# Minibinder swaps against a DDI1-type aspartic peptidase domain

An aspartate between two glycines, on a loop, marked the binding site on the target, an aspartic peptidase DDI1-type domain-containing protein from Dreissena polymorpha. All structures and binding outcomes described here were computed, not measured.

Target sequence, possibly a single domain: MTPKEEGQSVVICQVRSDSMFRIHVTLGDGLVVQAVIDTAAEVTLVSDRVFKKIPGDIPVLEHVSVMTAGRDLCMKGAIVGPVKIEIGGQTFTEKVCVAQIEDSMLLGLDFMRKHGIKIDIPRSTISIRDTVVSMSEEVVSDCLRVA

Starting 94-residue helical minibinder: SKEYEREIIKQLAQMIKNAAVLVEEGQETEANVDADAEYLVRKFPELDKEELKRYVRGAIRLYRENPEELERIVEEVSKAKSVEEAFELLKKLL

Backbone model:
Amino acid sequence: MTPKEEGQSVVICQVRSDSMFRIHVTLGDGLVVQAVIDTAAEVTLVSDRVFKKIPGDIPVLEHVSVMTAGRDLCMKGAIVGPVKIEIGGQTFTEKVCVAQIEDSMLLGLDFMRKHGIKIDIPRSTISIRDTVVSMSEEVVSDCLRVA
Amino acid sequence: SKEYEREIIKQLAQMIKNAAVLVEEGQETEANVDADAEYLVRKFPELDKEELKRYVRGAIRLYRENPEELERIVEEVSKAKSVEEAFELLKKLL
């Protein structure tokens, strides 16, 4: 069934999973995951599922409330750290926010500003210090449907 | 050295342990299998990347079928007394 055959209004949904770029990140000493490059996230977030799997003992520093961009959902979270983060062979030590998010990890504006990340959309890369890292897109994505 | 060998064993156990995370996060793609193996060969260049990828794939299959068995193999590998013993244990994933 295609919406174009019915003469119905078709609203182009703002689905970013096709356009959302991901990079490989190593957390702690050996946990490799994909993180979404997310300029809409004020802070860097790691899912509670992934946090539980990071090697080592990472202290919880503070309990916080996490508000979504739409302000429709408020969830409990925690600031944890320091967490070792490796991207493109470069190591960083950061505090991150843990919450019940759908993605494994969101690399947020806090990290991007702090480390001067440059995003090159046509080449599907980021630049971080002296290193260029390839980003990937998810092969399969769902368009956000407007009812 | 003994410290170097111990670190290889530790990272091998962590690599197959990551298979659970790959499955749970819906990230069991060849690109992510490659990334797990690449992390190890970057730290330990003498290891064979294609062999490591086979172990990651095997761990993914095993986790889907019997997660407790994967956990048991992870623990056995982490306790191996040598790199050779660790690789013998990893063959259970093939």

Every swap was made in the binder, and each variant was built from and compared with the best design so far, initially the starting sequence.

## The rim and the target's D29 loop

The first variant combined E24→D and R42→L at the rim, where the original residues grazed target K53 and E86, respectively. Following these swaps, predicted binding was greatly reduced. No reliable pose emerged, a loss that such light contacts did not readily explain.

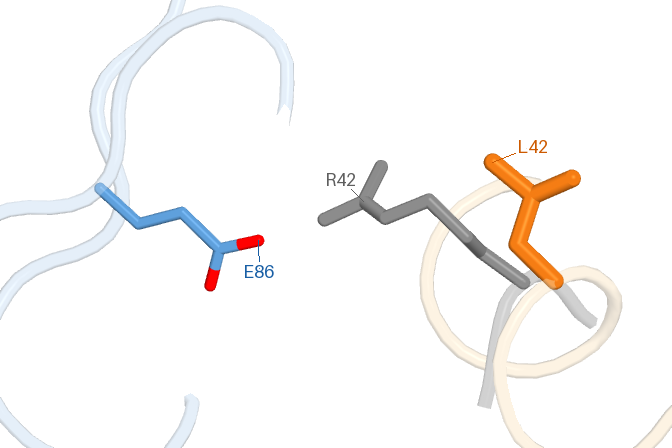
R42→L near target E86, overlaid on the earlier pose, with the old side chain gray, the new one orange and target residues blue. Throughout, dashed lines are the polar contacts of just the one model drawn; some don't hold up in repeat predictions, and the text doesn't count them.

Q11→L was paired with E38→Q. Binder Q11 had hydrogen-bonded to the side chain and backbone of target D29, while E38 had no stable contact. Predicted affinity after the swaps fell sharply. The complex could not be modelled with confidence, and neither swap could be singled out.

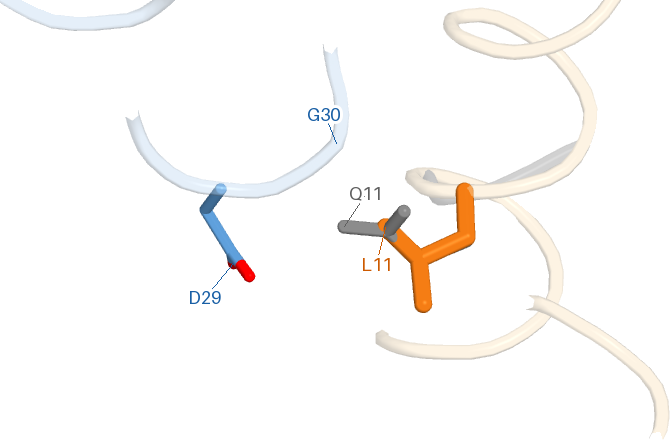
Q11→L beside target D29 and G30, overlaid on the earlier pose.

Q11→K and Q14→H replaced the same partner of target D29 and a glutamine resting on target G30 and P55. In our computational screen, the pair was predicted to weaken binding severely, leaving the pose uncertain. Lysine could in principle pair with aspartate, but any such benefit was evidently insufficient.

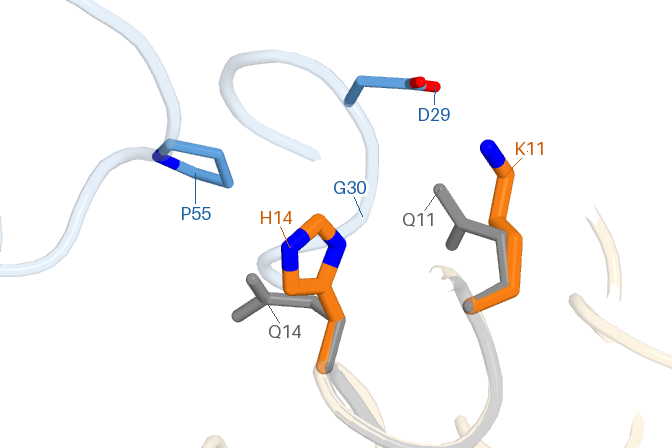
Q11→K and Q14→H near target D29, G30 and P55, overlaid on the earlier pose.

N18→Y came with Y39→F. Binder N18 had hydrogen-bonded to the backbone of target G30 and touched L31; binder Y39 had covered target T26, G30 and V32 and hydrogen-bonded to D29. Following the swaps, modelled binding was much weaker, with no dependable pose. Tyrosine may have been too bulky at 18, and phenylalanine lacked the bonding hydroxyl.

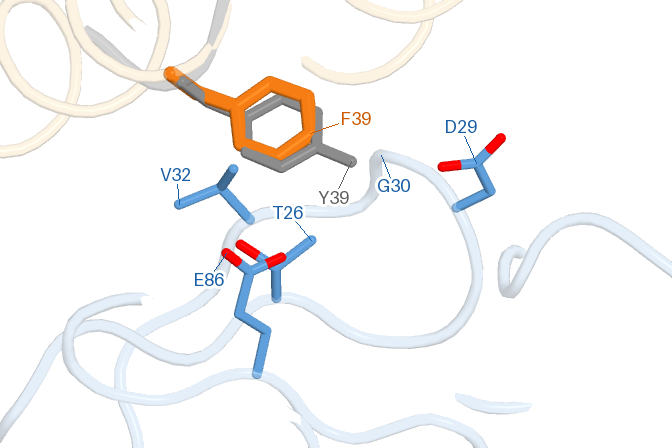
Y39→F among target T26, D29, G30 and V32, overlaid on the earlier pose.

## The target's helix and neighbouring strands

V21→S and K43→E altered a valine lying against target L31 and K53 and a lysine salt-bridged to target D29. Affinity after these swaps was predicted to drop steeply, and placement became unreliable. Serine offered less nonpolar surface, and glutamate may have repelled the target's aspartate.

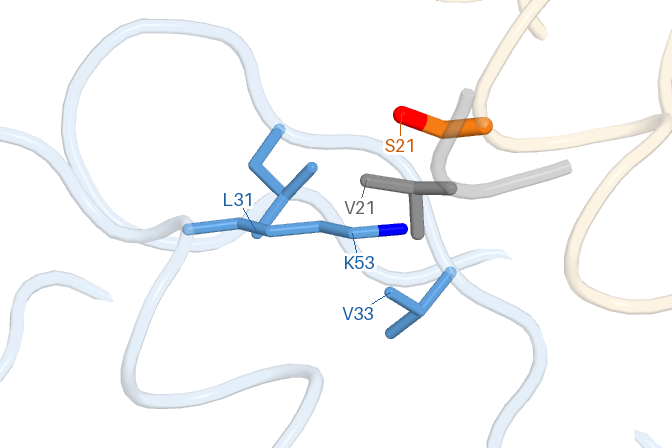
V21→S near target L31, V33 and K53.

The next variant carried E25→P and R42→Q. Binder E25 had formed a salt bridge with target R49, touched V50 and hydrogen-bonded to S104, whereas R42 only brushed target E86. The screen predicted far weaker binding and gave no convincing pose. Proline removed the charge and may have distorted binder helix 1.

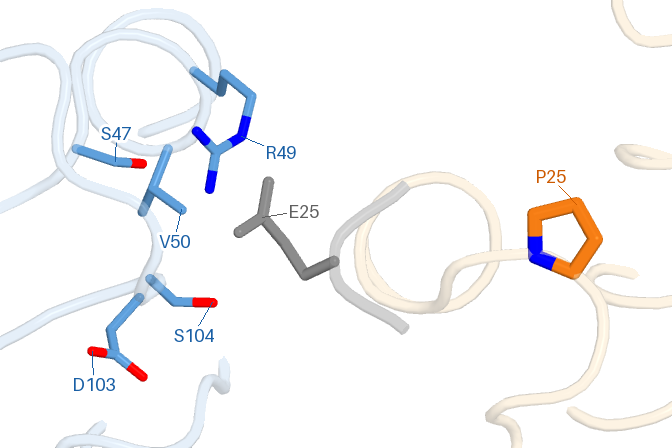
E25→P near target R49, V50 and S104, overlaid on the earlier pose.

N18→P and Y39→L revisited the two binder residues around target G30. Following these swaps, computed binding was greatly diminished, and the pose was unresolved. Proline could not donate asparagine's hydrogen bond and tends to break helices, while leucine lacked tyrosine's broad ring.

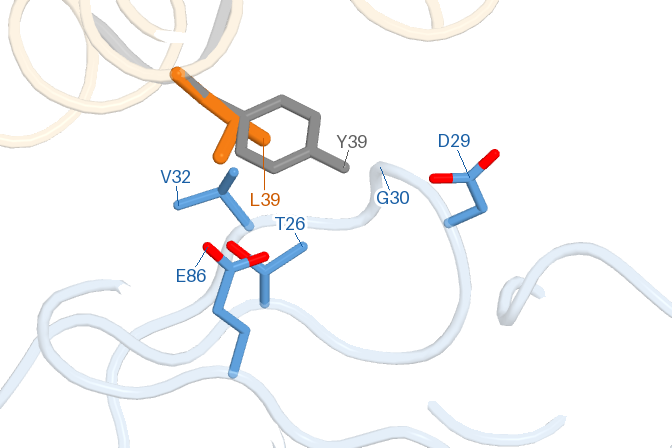
Y39→L among target T26, D29, G30 and V32, overlaid on the earlier pose.

E25→D shortened the partner of target R49 and S104, and D36→E lengthened a residue that skimmed target V32. Expected affinity after the pair was far lower, without a trustworthy pose. Both charges were preserved, suggesting that reach or fit mattered at one or both positions.

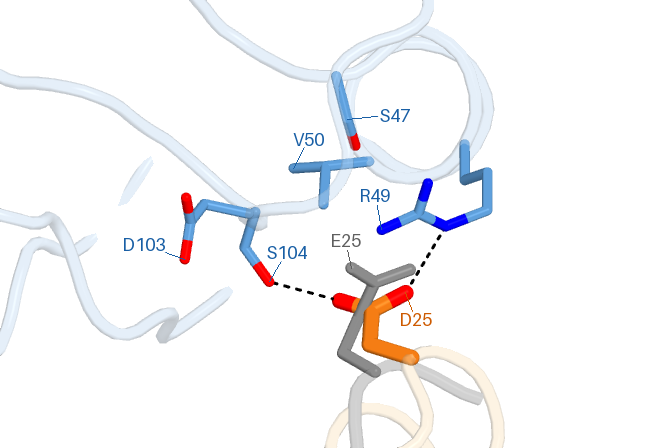
E25→D near target R49, V50 and S104.

N18→T changed the hydrogen-bond partner of target G30, alongside R42→Q near target E86. In the screen, this variant was predicted to bind much more weakly and had no settled placement. The shorter threonine may not have reached the target's backbone, although the swap at 42 could also have been responsible.

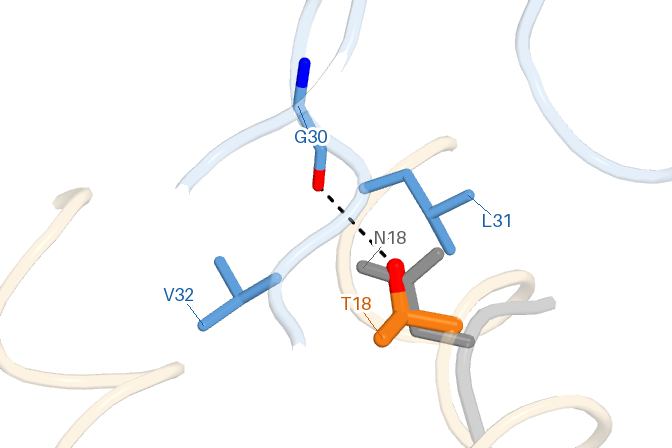
N18→T beside target G30, L31 and V32.

E24→G and R42→E returned to the light contacts with target K53 and E86. Following the swaps, predicted binding was severely reduced, again with no credible pose. Glycine may have loosened binder helix 1, and both swaps removed a charge complementary to the nearby target residue.

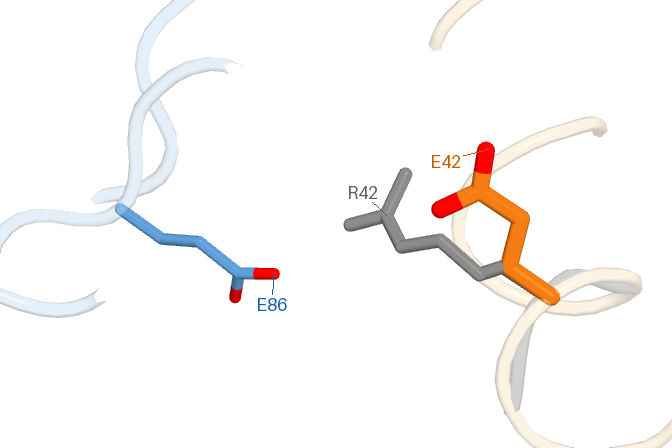
R42→E near target E86, overlaid on the earlier pose.

## Binder helix 2 and the target's H24 strand

N32→Q was combined with D36→Y. Binder N32 had hydrogen-bonded to target H24 and leaned on Q34, while D36 lay at the edge of target V32. Modelled affinity after these swaps was much lower, and the pose was doubtful. Both replacements were larger and may have crowded the target's strands.

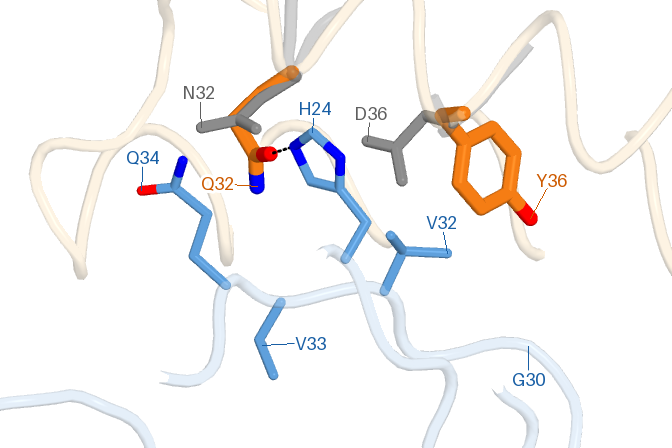
N32→Q and D36→Y near target H24, V32 and Q34.

N32→R and D36→E changed the same neighbours of target H24, Q34 and V32. The screen predicted a large loss of binding, with no reliable arrangement of the chains. Both side chains had again grown, consistent with limited room.

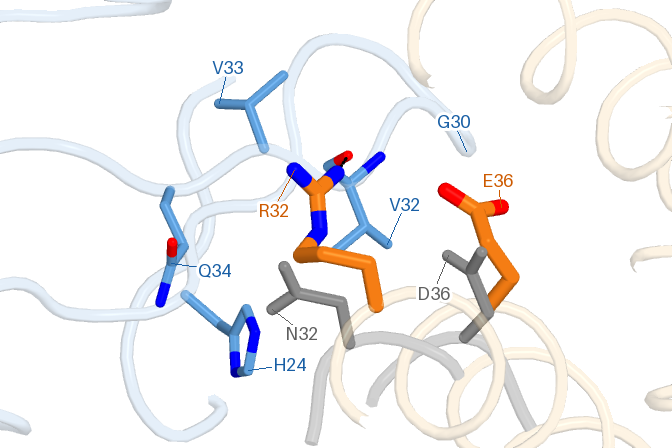
N32→R and D36→E near target H24, V32 and Q34.

Q11→L was tried with A31→E, replacing the glutamine bonded to target D29 and an alanine in marginal contact with target H24. Following these swaps, predicted binding was enhanced, and this became the best design so far. Binder L11 rested on target D29, E31 lay against target H24 and hydrogen-bonded to S136, and binder K43 gained a salt bridge with target E86. These contacts may have outweighed the lost hydrogen bonds. Leucine was thus tolerated at 11, pointing to E38→Q, or that combination, as the cause of the earlier loss.

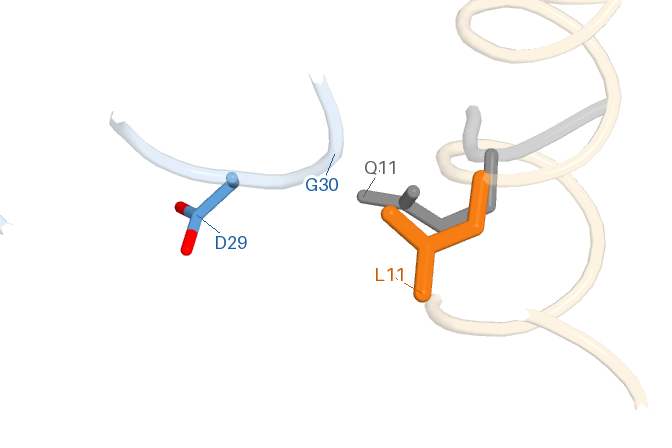
Q11→L beside target D29 and G30.

On that background, N32→S shortened the partner of target H24 and Q34, and V74→A changed a helix 4 residue with no stable target contact. Predicted affinity after the pair improved, and both swaps were carried forward. Binder S32 kept the hydrogen bond to target H24 but no longer touched Q34, which binder Q27 now contacted, also bonding to its backbone. Binder E31 lost its target contacts, E7 lay near the like-charged target D29, and A74 remained out of contact. The smaller serine may have let the chains settle together, though its effect was not isolated.

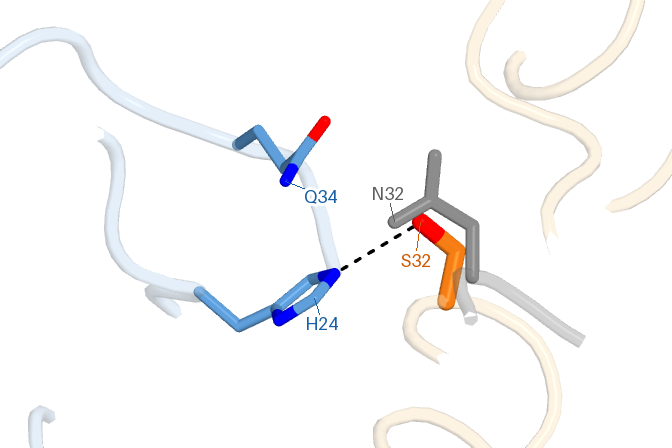
N32→S beside target H24 and Q34.

## The periphery

L22→M and E24→K replaced binder residues that only grazed target V32 and K53, respectively. In the screen, they were predicted to weaken binding greatly, and no dependable pose remained. The new lysine may have repelled target K53, or methionine may have disturbed the binder's own packing.

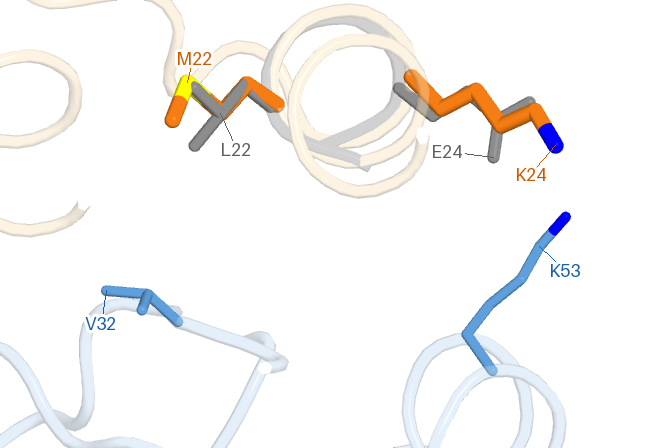
L22→M and E24→K near target V32 and K53, overlaid on the earlier pose.

R54→E and L90→M, in binder helices 3 and 5, changed residues with no lasting target contact. Following these swaps, predicted binding was essentially unaltered, and neither was kept. The new side chains also stayed out of contact, which probably explained the result.

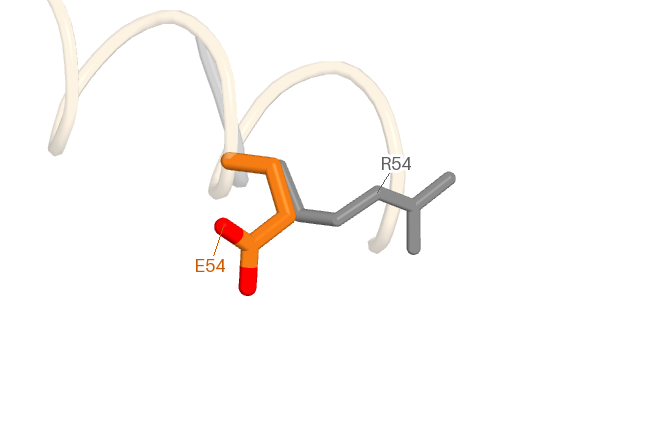
R54→E, with no target residue close enough to be drawn.

## The interface as a whole

The best design overall carried Q11→L, A31→E, N32→S and V74→A. It had a confidently modelled interface and was predicted to bind far better than the starting design.

Its sequence: SKEYEREIIKLLAQMIKNAAVLVEEGQETEESVDADAEYLVRKFPELDKEELKRYVRGAIRLYRENPEELERIAEEVSKAKSVEEAFELLKKLL

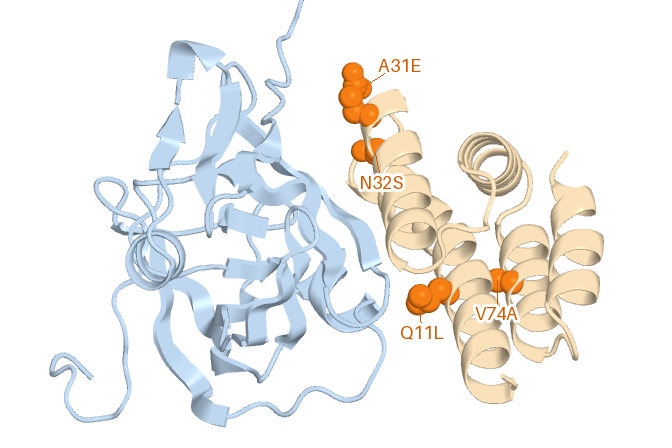
The final complex, with the target pale blue, the binder pale orange and side chains that differ from the start shown as orange spheres.

The predictions favored a binder that enclosed the target's D29 loop. Binder K10 paired with D29, L11 and Q14 lay against the loop, N18 bonded to the G30 backbone, and the aromatic Y39 covered target T26, G30, V32 and E86. Along helix 1, they favored a nonpolar residue at binder 21 against target L31 and K53, and a glutamate at 25 reaching target R49 and S104, with binder Q27 bridging target Q34 and S104. On helix 2, they favored a small hydrogen-bonding residue at 32 and alanine at 35 against target H24, arginine at 42 on target G89, and lysine at 43 opposite target E86.

The predictions argued against prolines in helix 1, larger side chains at binder 32 and 36, and charge reversals at 24, 42 and 43. Even the lightly contacting E24 and R42 appeared worth keeping. Because all swaps came in pairs, each single-position preference remained an inference.